Changing a minibinder against a bacterial GCN5-related N-acetyltransferase

The target is a bacterial GCN5-related N-acetyltransferase.

Target sequence: MTTIAQTDRLTIRSWIPEEDAESAFQIYSDPEVTRFIKTKTTSTEDAIKLLQRWVILSTQLNGGGFWAVVSKATPEILGTIILIPLRDEAEQWTQDYEIGWHLKKSAWGNGYATEAARAILNYGFNILKLPTIYSVARPENTTSIRVMQRLNMIPIGRTHKYYKMELEMFKLGKLT

Starting binder: SEDDEYKEDYISLLQMYLEYRRNRNNEEGRAKEEAQLEIIKRVLRSMNRIMGFKDEQIDKFLKLSDEELEKYIEELRKQ

The predicted pose of the binder on its target:
Amino acid sequence: MTTIAQTDRLTIRSWIPEEDAESAFQIYSDPEVTRFIKTKTTSTEDAIKLLQRWVILSTQLNGGGFWAVVSKATPEILGTIILIPLRDEAEQWTQDYEIGWHLKKSAWGNGYATEAARAILNYGFNILKLPTIYSVARPENTTSIRVMQRLNMIPIGRTHKYYKMELEMFKLGKLT
Amino acid sequence: SEDDEYKEDYISLLQMYLEYRRNRNNEEGRAKEEAQLEIIKRVLRSMNRIMGFKDEQIDKFLKLSDEELEKYIEELRKQ
């Protein structure tokens, strides 16, 4: 288990596929959680395979990854936070890192996405030395866009450059 | 298909296991290599359990020589 960051209420750590699979299944089998993302699971075995893939990918992303967001108080898994390179139209990794989050529905409305994202922005800027971090969302995903706004990310318009879809795009630069 | 993607992930992870194991023996960046090797081994154990292997079989599998693992990877690709 590798801890990436901690906050007052959260631990952000690498996924542990077999141990975390039931929690991941509950998150990614909920259509309200998966409404704007491709990730879905139909069984605990699907969830194990998803988490195995995420751990494998995370070893290849130069300190980026897909990580579990865990409550310190109840020690339950609340969702995923990501810091990964965006893929272009040819599905090639770019040098432009995105931050994103998927929280289970029961965790919404508690400021957890914003809290986790602040910790991962600090990690990306100060540990990984990234000059800029982006976030993207479907225009209809107003909940995620509000998180980007709370993070003081700067809107830079709509794009079709990534994931073959129209996305609202935000960025944040490292403070001098 | 999803089964084909899983097989490709498994083969990729076996190749990474061989690469990191070899690099550790060559003393290149040992601390970083040890941490990544442990992550790779954990995921390989998990994948082999899904395939129906017992822990004792998995332990023996992870101790196979480079040549034996290379042969196994080659055989997987023929399937």

All structures and outcomes here are computed rather than measured, and each effect on binding reflects how a structure prediction model rates that variant's interface.

The first trial changes R to L at position 49, in the binder's second helix. Against the starting design, which serves as the baseline, the predicted effect is negative. R49 forms a salt bridge with the target's E18, and with leucine there the model cannot place the binder confidently. Leucine is shorter and uncharged, so the likely cost is leaving that glutamate without its positive partner.

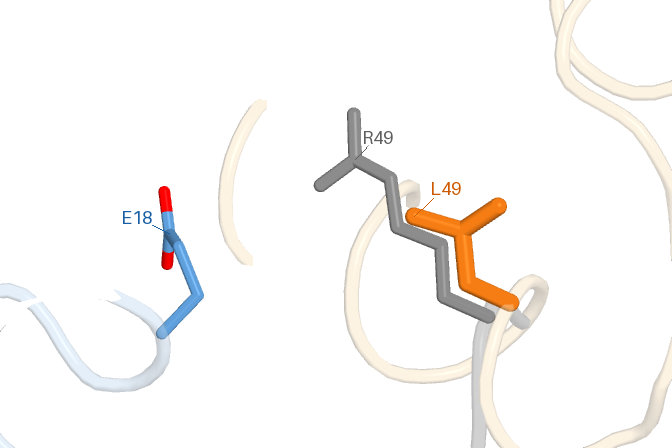
R to L at position 49 beside the target's E18, with the old side chain in gray, the new one in orange and target residues in blue. In every panel, a dashed line is a polar contact in that particular model; some don't hold up in repeat predictions, and the text doesn't count them.

The second trial changes Y to Q at position 6, in the first helix, and the predicted effect is negative. Y6 rests against the target's K49 and Q52 and hydrogen bonds to Q52. The variant has no reliable bound arrangement. Glutamine can also form hydrogen bonds, but it probably lacks the reach and broad surface of tyrosine.

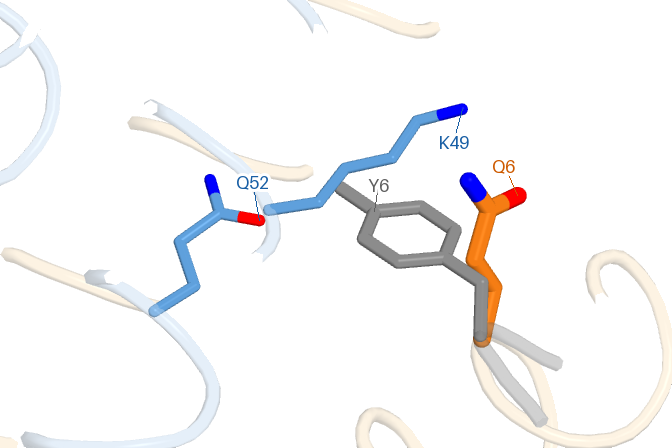
Y to Q at position 6, with the target's K49 and Q52.

Changing S to V at position 46, in the second helix, has a negative predicted effect. The serine touches the target's E18 and hydrogen bonds to both E18 and Q52, whereas the valine variant's placement is uncertain. Valine has no hydroxyl, and its branched, nonpolar side chain seems a poor fit between two polar partners.

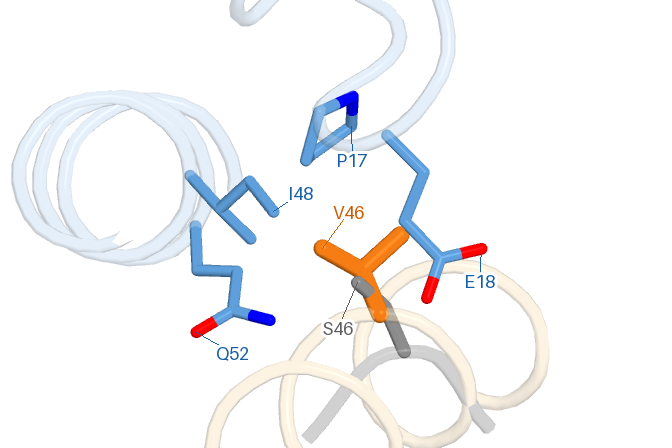
S to V at position 46, with the variant laid onto the earlier design's pose and the target's P17, E18, I48 and Q52 drawn.

The fourth trial changes D to Y at position 9, in the first helix. The predicted effect is strongly positive. D9 touches the target's R53 and forms a salt bridge with it, while Y9 keeps the contact without the charge pairing. An aromatic ring can offer arginine a broad face to lie against, which may be worth more here than a salt bridge.

Contacts shift elsewhere too. The binder's I39 and I50 gain packing against the target's T59 and E45, respectively, while Y6 and M47 stop packing against Q52, so some of the benefit may come from the binder settling differently. This variant becomes the baseline.

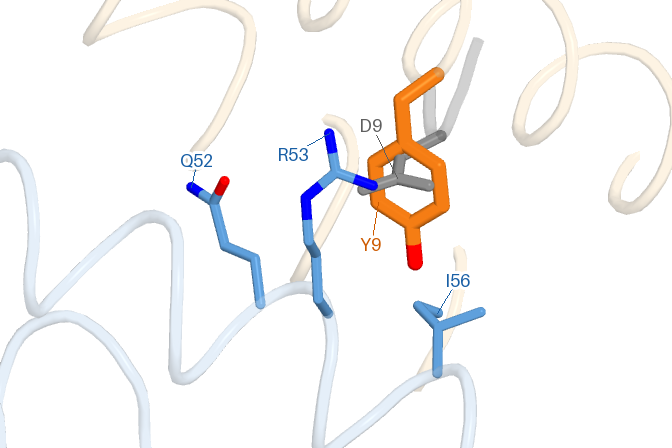
D to Y at position 9, with the target's Q52, R53 and I56.

Next comes K to L at position 32, in the second helix, and its predicted effect is positive. Neither residue makes steady contact with the target, so the contacts do not explain the gain. Leucine favors helices and might steady the binder's own fold, but that is a guess. L32 joins Y9 in the baseline.

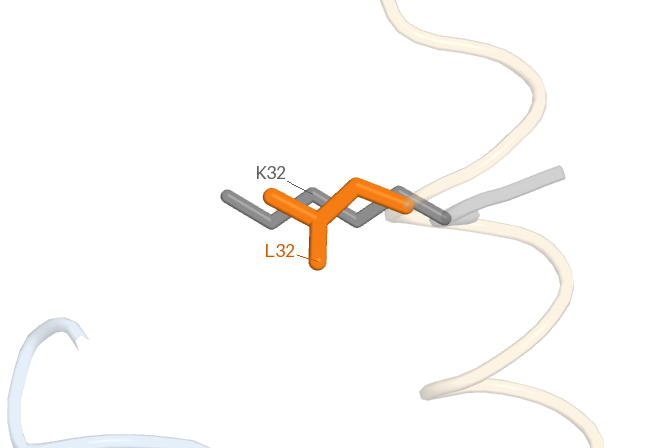
K to L at position 32, with no target residue near enough to draw.

The sixth trial changes I to V at position 40, also in the second helix, with a strongly negative predicted effect. In the baseline, I40 presses against the target's I56. With valine, the model loses confidence in where the binder sits. The two side chains differ by only one carbon, which suggests that this hydrophobic contact needs the full length of isoleucine.

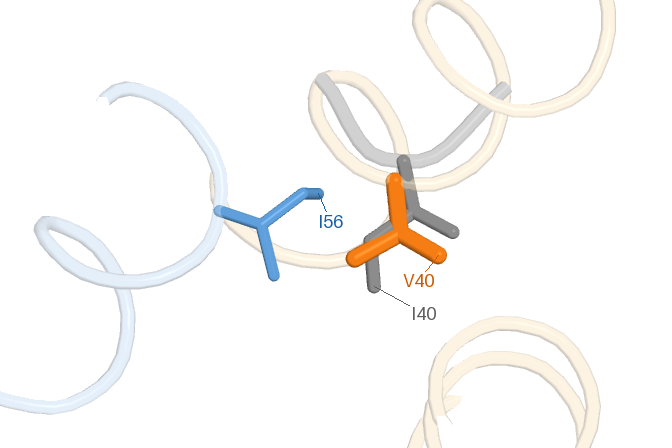
I to V at position 40, with the target's I56.

The seventh trial combines Y to D at position 9 with L to M at position 64, in a loop. Together their predicted effect is very negative. Y9 had been lying against the target's R53, L64 had no steady target contact, and the variant yields no dependable complex. Undoing the earlier gain at position 9 is the likelier cause, though a contribution from M64 cannot be excluded. The baseline keeps Y9 and L64.

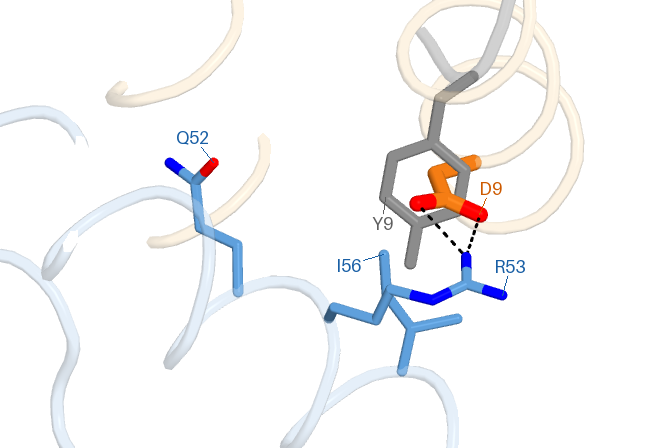
Y to D at position 9, with the target's Q52, R53 and I56.

The eighth trial pairs L to V at position 13, in the first helix, with A to Q at position 35, in the second. The predicted effect comes out positive. V13 touches the target's I56 just as L13 did, so a smaller hydrophobic residue can serve here. Position 35 has no steady target contact before or after, and the binder's I50 loses its contact with the target's E45. None of this clearly explains the gain, and neither change can be credited alone. Both enter the baseline.

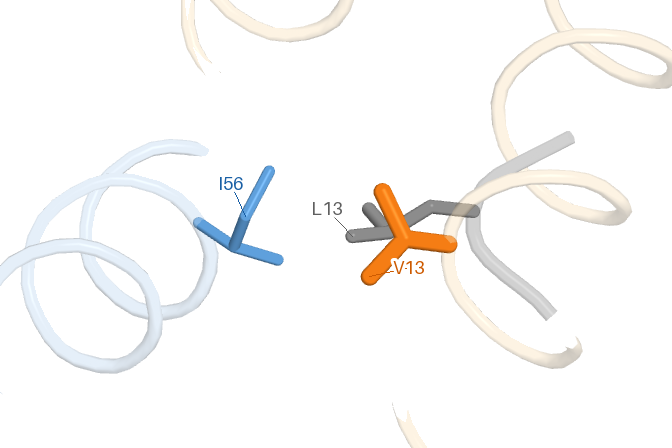
L to V at position 13, with the target's I56.

The ninth trial changes E to Y at position 33 and I to Q at position 50, both in the second helix. For this pair, the predicted effect is negative. Position 33 makes no steady target contact with either residue. I50 packs against the target's I48 and K49, while Q50 keeps I48, loses K49 and adds a hydrogen bond to Q52. The binder's R49 also stops packing against E18. The new hydrogen bond may be poor compensation for lost nonpolar contact, although this trial cannot separate the two changes.

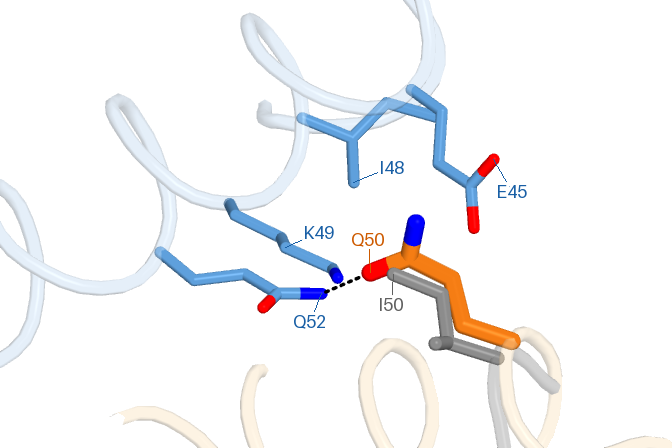
I to Q at position 50, with the target's E45, I48, K49 and Q52.

The tenth trial changes Y to S at position 6, and the predicted effect is sharply negative. In this baseline, Y6 lies against the target's K49 and hydrogen bonds to Q52. Serine only grazes K49 and makes no such bond, presumably because its hydroxyl sits too close to the backbone to reach. The loss spreads to the second helix, where the binder's R49 and I50 no longer pack against the target's E18 and K49, respectively.

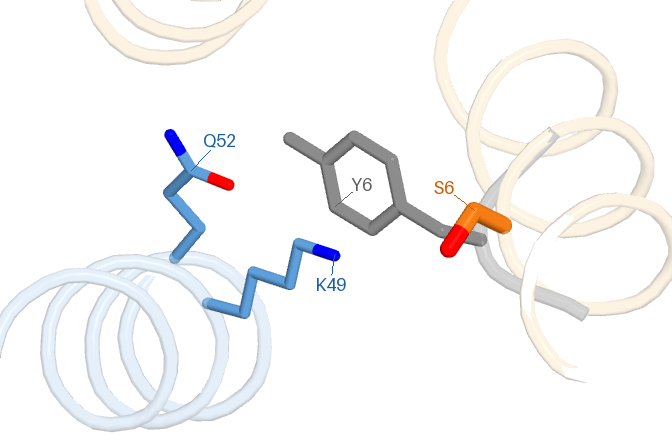
Y to S at position 6, with the target's K49 and Q52.

With M to N at position 47, in the second helix, the predicted effect is strongly negative. M47 is back in contact with the target's Q52 in the current baseline, and the asparagine variant cannot be placed with confidence. A short polar side chain probably cannot fill the space that the long, flexible methionine occupies.

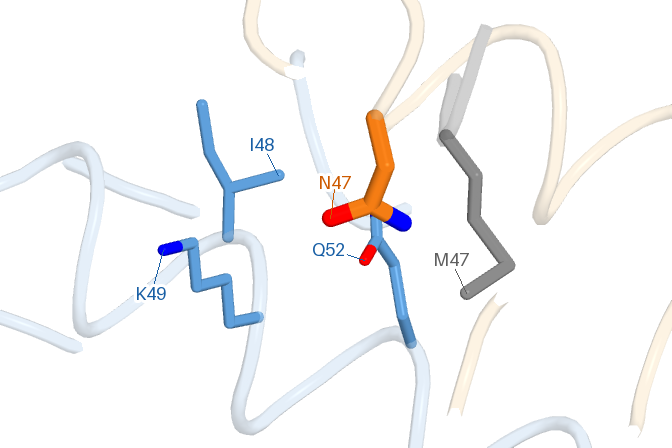
M to N at position 47, with the variant laid onto the earlier design's pose and the target's I48, K49 and Q52 drawn.

The twelfth trial makes the change from E to Y at position 33 on its own. The predicted effect is essentially neutral, and the baseline keeps E33. Again, neither residue steadily touches the target. This points to glutamine at position 50 as the source of the ninth trial's loss.

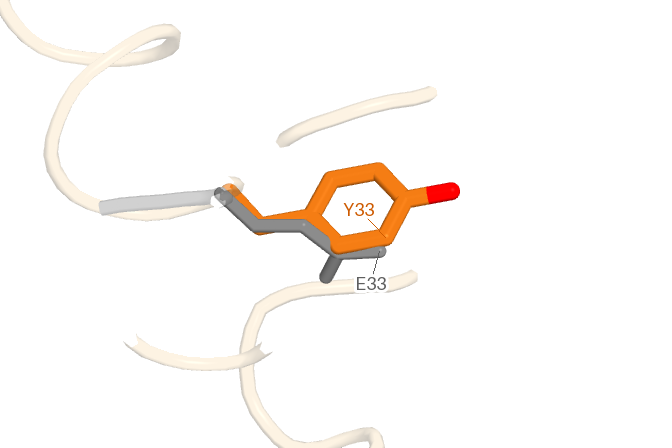
E to Y at position 33, with no target residue near enough to draw.

Changing M to L at position 47 has a large negative predicted effect. Where methionine rests against the target's Q52, leucine leaves the model unsure of the whole binding arrangement. Leucine is hydrophobic and similar in size, so those properties alone appear insufficient. Both leucine and asparagine branch and end sooner than methionine, suggesting that the site needs a slender side chain with reach.

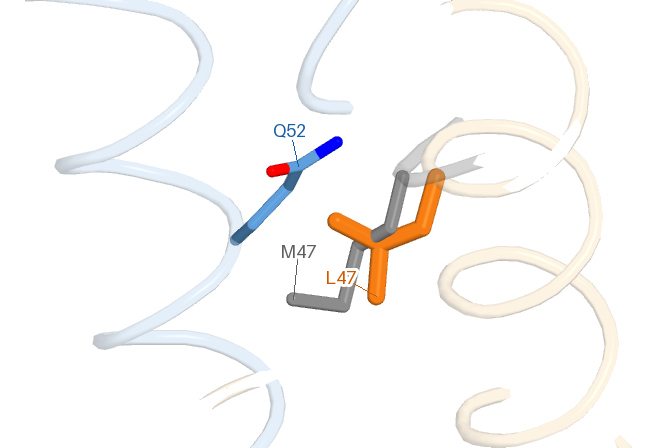
M to L at position 47, with the target's Q52.

The fourteenth trial changes Y to W at position 6, for a negative predicted effect. Tryptophan retains both the packing against the target's K49 and the hydrogen bond to Q52. The differences lie elsewhere, as the binder's Y9 gains contact with the target's I56 and I50 loses contact with I48. The larger ring may nudge the binder into a less favorable position.

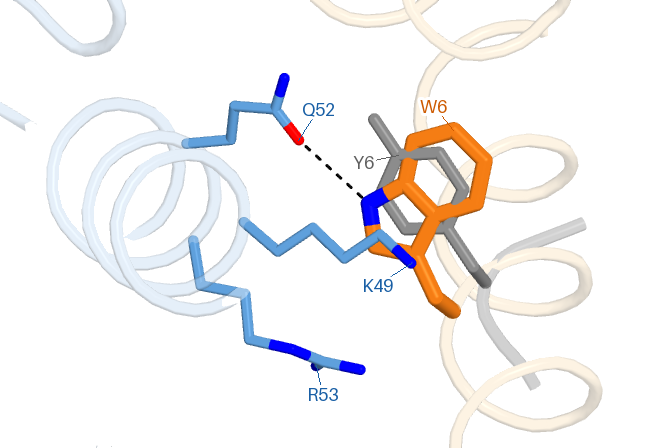
Y to W at position 6, with the target's K49, Q52 and R53.

For Y to F at position 6, the predicted effect is negative. Phenylalanine still lies against the target's K49, but without a hydroxyl it cannot hydrogen bond to Q52. As with tryptophan, Y9 picks up the target's I56 and I50 lets go of I48. Taken together, the variants at position 6 suggest that ring, hydrogen bond and size all matter, and only tyrosine has the full combination.

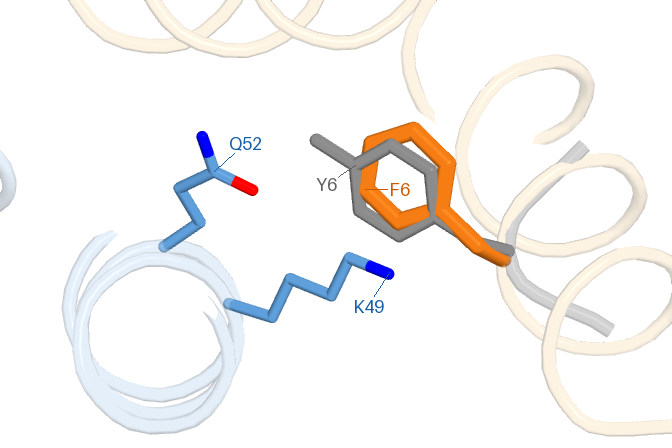
Y to F at position 6, with the target's K49 and Q52.

The best design overall is the baseline from the eighth trial. It carries D to Y at position 9, L to V at position 13, K to L at position 32 and A to Q at position 35. Its predicted binding is far better than that of the starting design, and the model is confident in its interface.

Final binder: SEDDEYKEYYISVLQMYLEYRRNRNNEEGRALEEQQLEIIKRVLRSMNRIMGFKDEQIDKFLKLSDEELEKYIEELRKQ

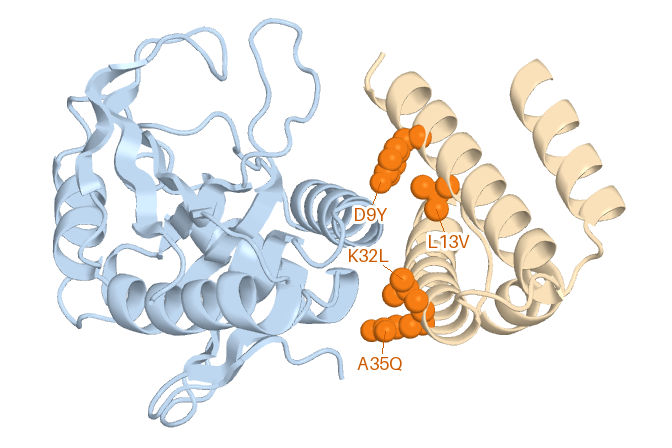
The whole final complex, with the target in pale blue, the binder in pale orange and the side chains that differ from the start as orange spheres.

Against this target, the predictions favor two binder helices covering the helical stretch from I48 to Q60 and reaching across to E18. The target's I56 draws hydrophobic side chains from the binder's V13, M16, I40 and V43, with V43 also touching Q52 and V55. Nearby, the binder's I39 and Q36 meet the target's T59, and Q36 hydrogen bonds to its backbone. Of these binder positions, only 13 and 40 were varied: valine is accommodated at 13, while 40 prefers isoleucine.

Along the rest of the site, the predictions favor tyrosine at binder position 6 for the target's K49 and Q52, and tyrosine over aspartate at 9 for R53. They also favor a small hydrogen-bonding serine at 46 between E18 and Q52, methionine at 47 against Q52, a positively charged arginine at 49 for E18, and probably a nonpolar residue such as isoleucine at 50 against I48 and K49.

The changes to avoid, by these predictions, are shortening the side chain at 40 or 47, putting nonpolar residues at 46 or 49, and replacing Y6, even with another aromatic. Swaps that look conservative can be among the most costly on this surface.